The starting design is a 93-residue minibinder that sits against part of a bacterial coproporphyrinogen III oxidase.

Target sequence: MSKLISYKEPFAAFIKQLQNEICSALEQLDGKALFEEDLWQREGGGGGRTRVITNGQVFEKGGVNTSEVYGILPETMVQYLNVK

Starting binder sequence: MSRKGRELEREFARRENRVERITEPGLSMVLYTSRDGGRGFEIRVPNPNDDGENELEVFVAVRPDGVRAVERLMRRIYRLARRKLREFEREAQ

Co-folded model of the target and the binder:
Amino acid sequence: MSKLISYKEPFAAFIKQLQNEICSALEQLDGKALFEEDLWQREGGGGGRTRVITNGQVFEKGGVNTSEVYGILPETMVQYLNVK
Amino acid sequence: MSRKGRELEREFARRENRVERITEPGLSMVLYTSRDGGRGFEIRVPNPNDDGENELEVFVAVRPDGVRAVERLMRRIYRLARRKLREFEREAQ
Repeated sequence: MSKLISYKEPFAAFIKQLQNEICSALEQLDGKALFEEDLWQREGGGGGRTRVITNGQVFEKGGVNTSEVYGILPETMVQYLNVK
Repeated sequence: MSRKGRELEREFARRENRVERITEPGLSMVLYTSRDGGRGFEIRVPNPNDDGENELEVFVAVRPDGVRAVERLMRRIYRLARRKLREFEREAQ
């Protein structure tokens, strides 16, 4: 049985879990600020989860973004990071 | 990447000096200094088996008084990401 058909779903779940772990580690290292979460979806398919930290003890600002976008990821990611 | 995306990337390149870049299969990082002397880092974890766009990206800007620790912080987060990625790859085999 081939697993090549569905790598997107396992990887998408993996990066969401990795995002949780990285955000937790960054909060512990900062010691003051907490991440705020934003879930977003796109017309045409896909979406993402962005977590942002600002005004921390160590961090001026930061973000951890996960995305699953069909077709146009670079433009979406750049716009999202810049607007916030 | 669209024309707008490339214009934004060029704008960031003009405003910041990059100090160090490391790239491995499925994982990369950049350590940089902003024009005001602040430092930060970026880590990317793209899906190597997906020609679509499944990706995790970390971006961190450290306060000026936090600069002394930025390389240690970057290394700690990079090692966490690398360990979890390699575990995922083994389980996907």

The binder's fourth strand pairs with a target strand through backbone hydrogen bonds. Its side chains Leu56, Val58 and Val60, together with the binder's second helix, cover a largely hydrophobic target surface that includes Phe11, Phe14, Ile15, Leu18, Ile22 and Leu26.

All structures and binding outcomes here are computed, not measured. Each mutant carries substitutions in the binder and is compared with the template, the best design so far.

We begin with R44I/F88P. Arg44 has no stable target contact, while Phe88, in the second helix, rests on target Pro10, Phe11 and Phe14. This mutant is predicted to show weaker binding than the template. Neither new residue engages the target, and proline probably both vacates the aromatic patch and disturbs the helix.

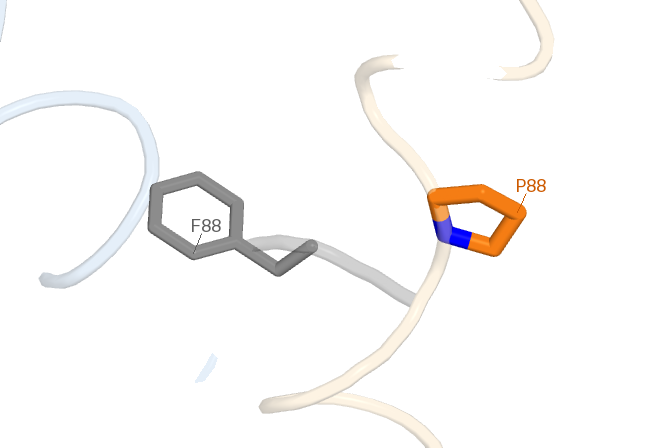
F88P, with no target residue near enough to draw; close-ups show old side chains in gray, new ones in orange and target residues in blue. Only one of the repeated predictions is pictured each time, with dashes for its possible hydrogen bonds; the text goes by what most predictions agree on, which may be fewer bonds.

N49Y/L56F changes a loop residue touching target Tyr7 and the leucine nestled among target Ile15, Leu18, Gln19, Val64 and Thr66. When it is introduced, predicted binding is weakened. Tyr49 keeps its partner and Phe56 even adds target Ile22, but a neighboring backbone hydrogen bond disappears. The ring may be too bulky for the site.

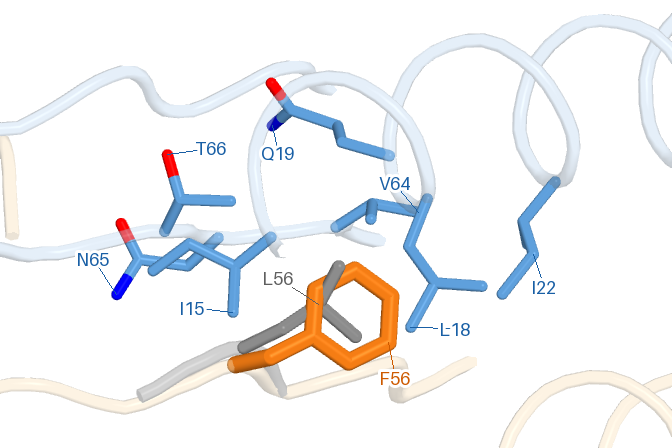
L56F among target Ile15, Leu18, Ile22 and Val64.

R44Y/D50H/E53D/R63H alters the free Arg44, Asp50 (salt-bridged to target Lys8), Glu53 (bonded to target Val69) and Arg63 (against target Val58 and Glu60). Its predicted effect is to reduce binding. His63 adds a hydrogen bond to target Gly56, but the binder shifts and the Lys8 and Val69 bonds vanish, which may outweigh that gain.

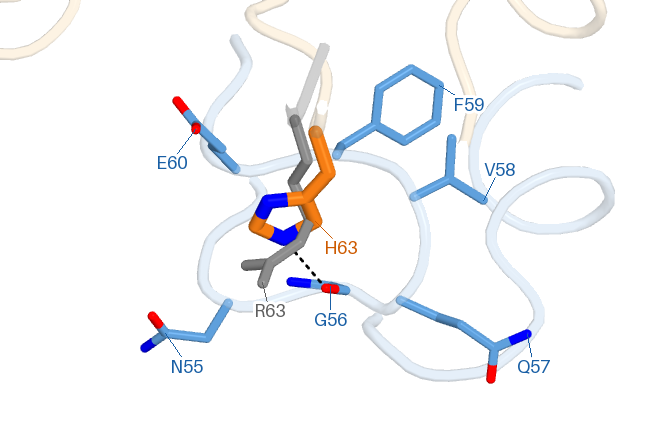
R63H beside target Gly56, Val58 and Glu60.

N47I/N49K replaces loop asparagines that touch target Phe11 and Tyr7, respectively. The mutant is expected to bind more weakly than the template. Ile47 retains Phe11, but Lys49 only grazes target Tyr70 and the binder moves. The loop may help set the binder's position.

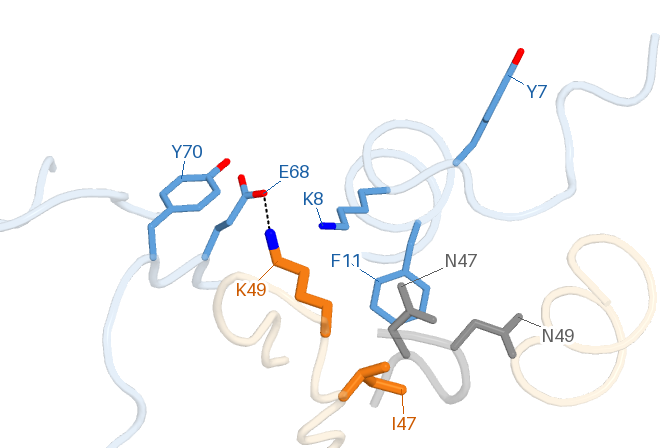
N47I/N49K near target Tyr7, Phe11 and Tyr70.

L56V/E57D shortens the nestled leucine and its neighbor, whose backbone pairs with target Asn65. With these substitutions, modelled binding is weakened. Asp57 preserves the pairing, but Val56 reaches only target Ile15 and Leu18, so an underfilled pocket is the likely cost.

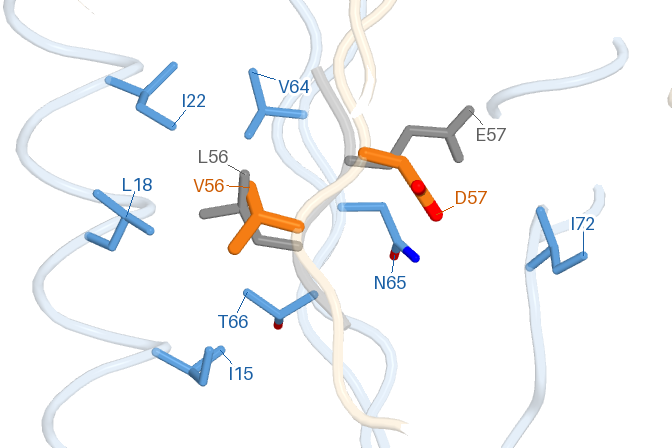
L56V/E57D with target Ile15, Leu18 and Asn65.

V45P/F59H/L73E/F88Q changes the marginal Val45, Phe59 (backbone-paired with target Gly63), Leu73 (on target Leu29 and Phe59) and Phe88 on its aromatic patch. The computed effect is reduced binding. Pro45 meets target Phe11 and His59 stays paired, but Glu73 loses target Phe59, and Gln88 loses target Phe11 while hydrogen-bonding to Pro10. Polar groups probably cover this greasy surface poorly.

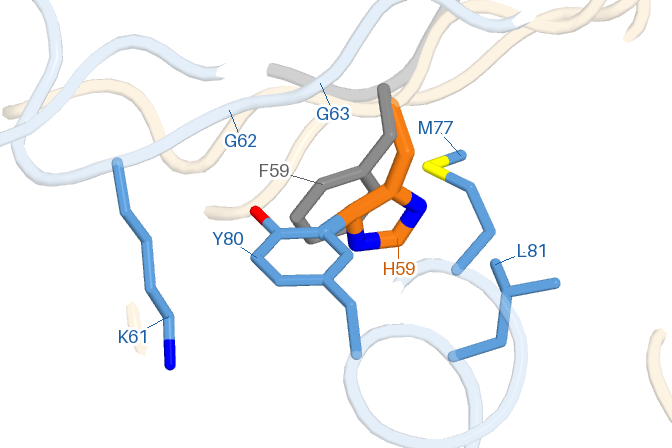
F59H beside target Lys61, Gly62 and Gly63.

In E53S/L80M, the old glutamate holds target Val69 and the old leucine touches target Glu21 and Ile22. This mutant is predicted to bind on par with the template. Ser53 lets go of the target and Met80 moves to target Leu18, suggesting that both positions have some latitude.

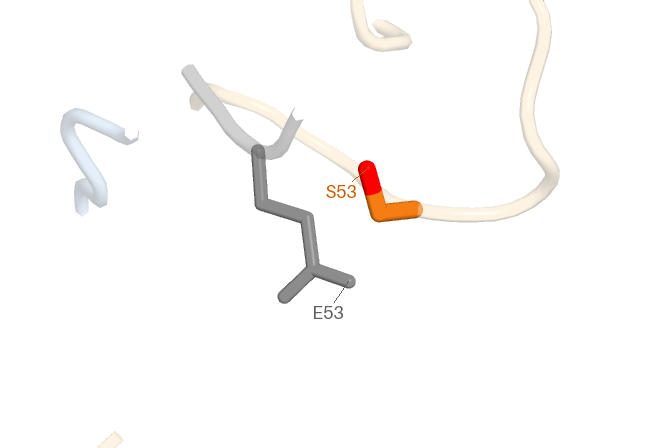
E53S, with no target residue near enough to draw.

F12L/A61R changes a first-helix residue with no stable target contact and a strand alanine backbone-paired with target Glu60 and Lys61. When it is introduced, predicted binding improves, and it becomes the template. Arg61 keeps the pairing and adds a salt bridge to target Glu60. That bridge is a plausible cause, although Leu12, still out of contact, could contribute indirectly.

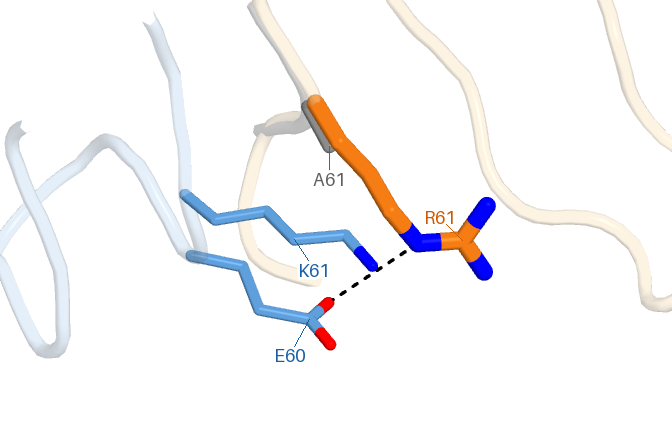
A61R with target Glu60 and Lys61.

G5M/G52D replaces glycines in the first helix and a loop, neither steadily touching the target. It does essentially nothing to predicted binding and is not kept. Met5 reaches target Thr50 and Asn65, while Asp52 finds no partner. New contacts evidently need not bring a net gain.

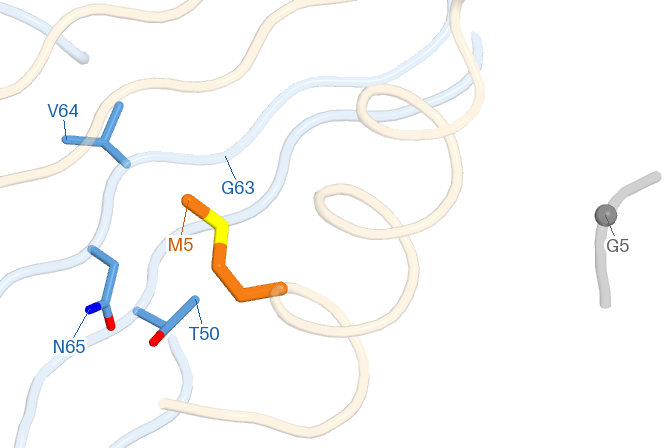
G5M near target Thr50, Gly63, Val64 and Asn65.

E55A/R63A/L85N/F88L alters Glu55 (backbone-paired with target Ser67), Arg63 (along target Gln57 to Glu60), and Leu85 and Phe88, which share target Phe14. The mutant is expected to bind more weakly than the template. The backbone bonds survive, but Ala63 loses its packing, Asn85 and Leu88 leave Phe14, and Leu88 holds only target Phe11. The combined loss of coverage is probably responsible.

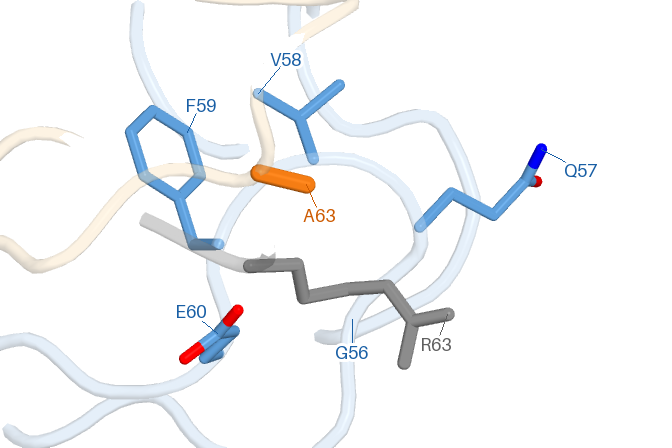
R63A beside target Gln57, Val58, Phe59 and Glu60.

N49D/N54I/K84D/F88L changes Asn49 (now on target Leu4), Asn54 (grazing target Ser67), Lys84 (salt-bridged to target Glu21) and Phe88 again. With these substitutions, computed binding is weakened. Asp49 makes only glancing contact, Ile54 gains target Phe11, Ala12, Ile15 and Glu68, and Leu88 keeps most of its patch. Asp84, however, puts a negative charge beside Glu21, making repulsion the likeliest explanation.

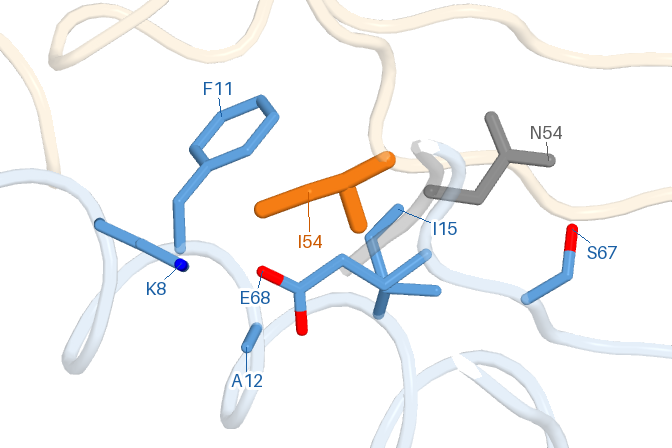
N54I among target Phe11, Ala12, Ile15 and Glu68.

In M1S/G5M/N49D/V70A, only Asn49 starts with a steady partner, target Leu4. The predicted effect is improved binding, and this mutant becomes the template. Met5 lies across target Thr50, Gly63, Val64 and Asn65, Ala70 meets target Phe59, and Ser1 and Asp49 brush target Trp40 and Tyr7. Closer seating of the first helix may help, but G5M and N49D have both appeared without a gain, so no single substitution earns the credit.

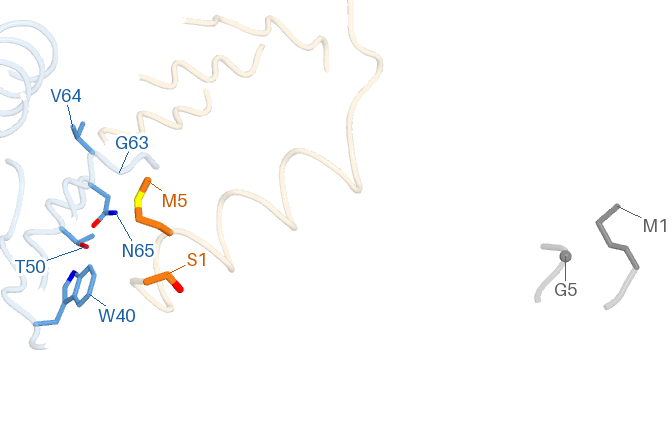
G5M and M1S with target Trp40, Thr50, Val64 and Asn65.

E57I/R61Q/V62I/L80K changes Glu57 (bonded to target Asn65), Arg61 (against target Glu60), Val62 (on target Phe59) and Leu80 (grazing target Glu21). The mutant is predicted to bind on par with the template, which stays. Ile57 drops a hydrogen bond but remains backbone-paired, Gln61 and Ile62 keep their partners, and Lys80 forms a salt bridge with Glu21. Losses and gains may cancel, and arginine seems replaceable at 61 in this setting.

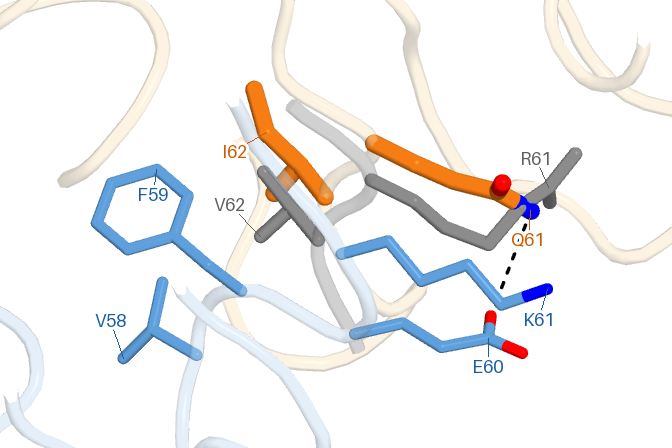
R61Q/V62I beside target Phe59, Glu60 and Lys61.

K4E/L56Y/E57Y/R61F replaces Lys4, which touches target Val52, along with the pocket leucine and the strand residues facing target Asn65 and Glu60. When it is introduced, predicted binding is greatly weakened. The aromatics keep the strand paired, but Glu4 sits near the like-charged target Asp38, Tyr56 brings a bulky, polar ring into the pocket, and Phe61 trades target Glu60 for Lys61. Repulsion and crowding may compound each other.

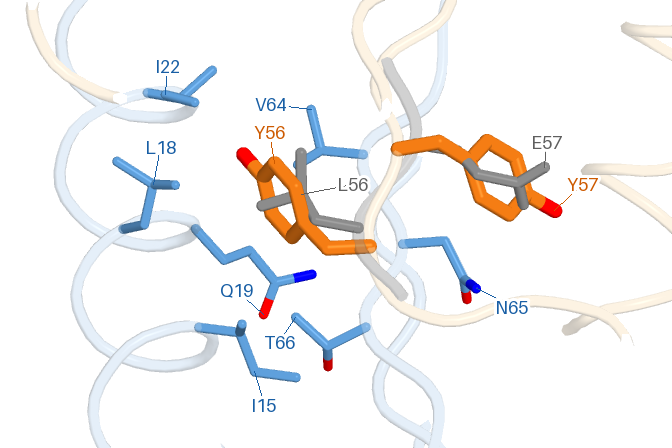
L56Y/E57Y with target Ile15, Leu18, Ile22 and Asn65.

L8F/E11K/V60Y/F88Y changes Leu8 (on target Lys61 and Gly62), Glu11 (salt-bridged to target Lys61), Val60 (on target Phe59) and Phe88. The modelled effect is a large reduction in binding. Tyr60 adds target Leu26 and Tyr88 adds hydrogen bonds to the target backbone, but the binder shifts, and Phe8, Lys11 and other first-helix residues lose contact. Dislodging that helix probably costs more than the tyrosines supply.

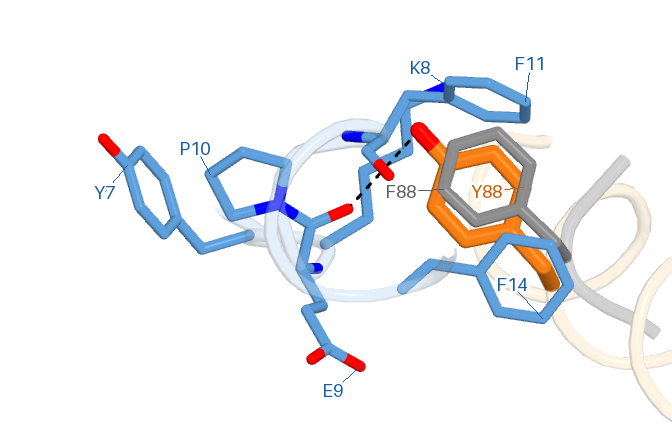
F88Y against target Glu9, Pro10, Phe11 and Phe14.

In N54F/F88L, the asparagine touches target Phe11 and Glu68 and hydrogen-bonds to Val69, while Phe88 occupies its usual patch. The mutant is expected to match the template, and is not kept. Phe54 exchanges the hydrogen bond for contact with target Lys8 and Ala12, and Leu88 covers the whole patch plus target Tyr7. Leucine can apparently serve here when coverage is maintained.

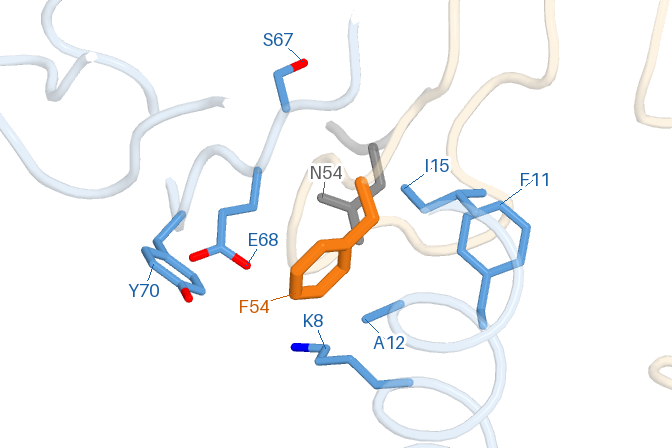
N54F among target Lys8, Phe11, Ala12 and Glu68.

G38R/N54F combines the same asparagine substitution with one at a third-strand glycine that has no stable target contact. With this pair, predicted binding is weakened. Phe54 makes the same contacts as before, and Arg38 forms a salt bridge with target Glu60. The comparison casts suspicion on Arg38 or the absence of Leu88, but the contacts offer no clear explanation.

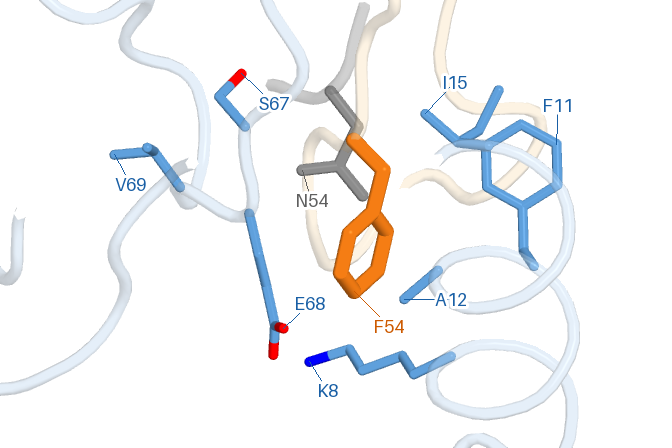
N54F near target Phe11, Ala12, Glu68 and Val69.

L56A/E57K/A70L/I77A alters the pocket leucine, Glu57 at target Asn65, Ala70 on target Phe59, and Ile77 on target Ile22 and Leu26. Its computed effect is to reduce binding. Ala56 retains only target Ile15, Lys57 only the backbone pairing, Leu70 loses contact and Ala77 merely grazes Leu26. The hydrophobic center is probably left underfilled.

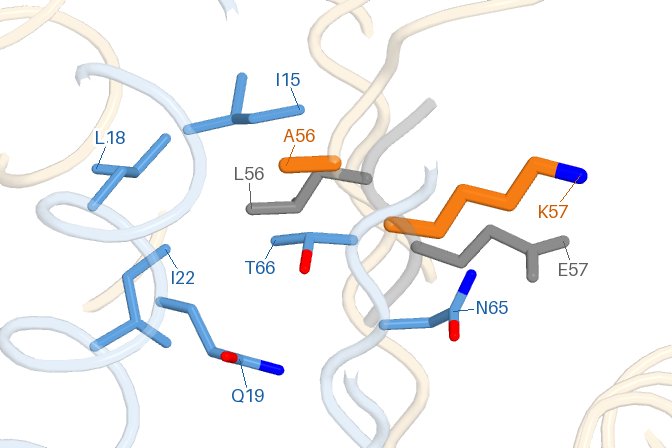
L56A/E57K with target Ile15, Leu18, Ile22 and Asn65.

The best design overall carries F12L/A61R and M1S/G5M/N49D/V70A. It is predicted to bind better than the starting design, with a confidently modelled interface.

Final binder sequence: SSRKMRELERELARRENRVERITEPGLSMVLYTSRDGGRGFEIRVPNPDDDGENELEVFVRVRPDGVRAAERLMRRIYRLARRKLREFEREAQ

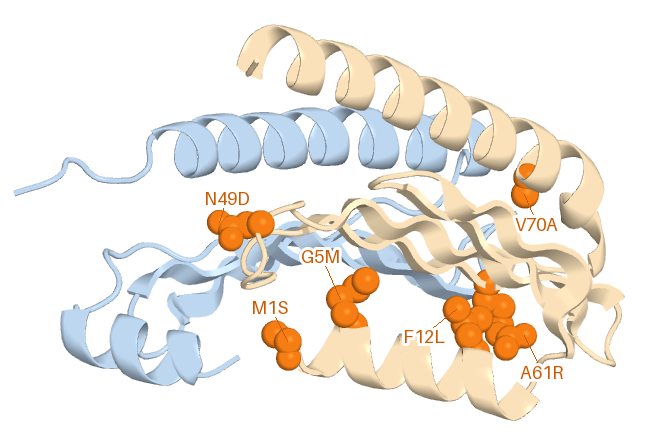
The final complex, with the target pale blue, the binder pale orange and side chains that differ from the start as orange spheres.

For this target, the predictions favor a paired binder strand from Glu55 to Arg63, backed by well-fitted hydrophobic side chains. Leucine suits binder position 56, since every mutant with a larger or smaller residue there fares worse, though always alongside other substitutions. Binder Val58, Val60, Leu73 and Ile77 cover the adjoining hydrophobic surface, while Leu85 and Phe88 cover the region around target Phe14. Leucine can sometimes stand in at 88.

Around this center, the predictions favor binder Lys84 facing target Glu21, a long polar residue at 61 facing target Glu60, and a small alanine at 70. They also favor a first helix that holds Met5 and Leu8 against the target's strands, with Glu11 beside target Lys61. They disfavor acidic residues near target Glu21 or Asp38, proline or polar replacements on the second helix's hydrophobic contacts, and added bulk that displaces the binder, even when it brings new contacts.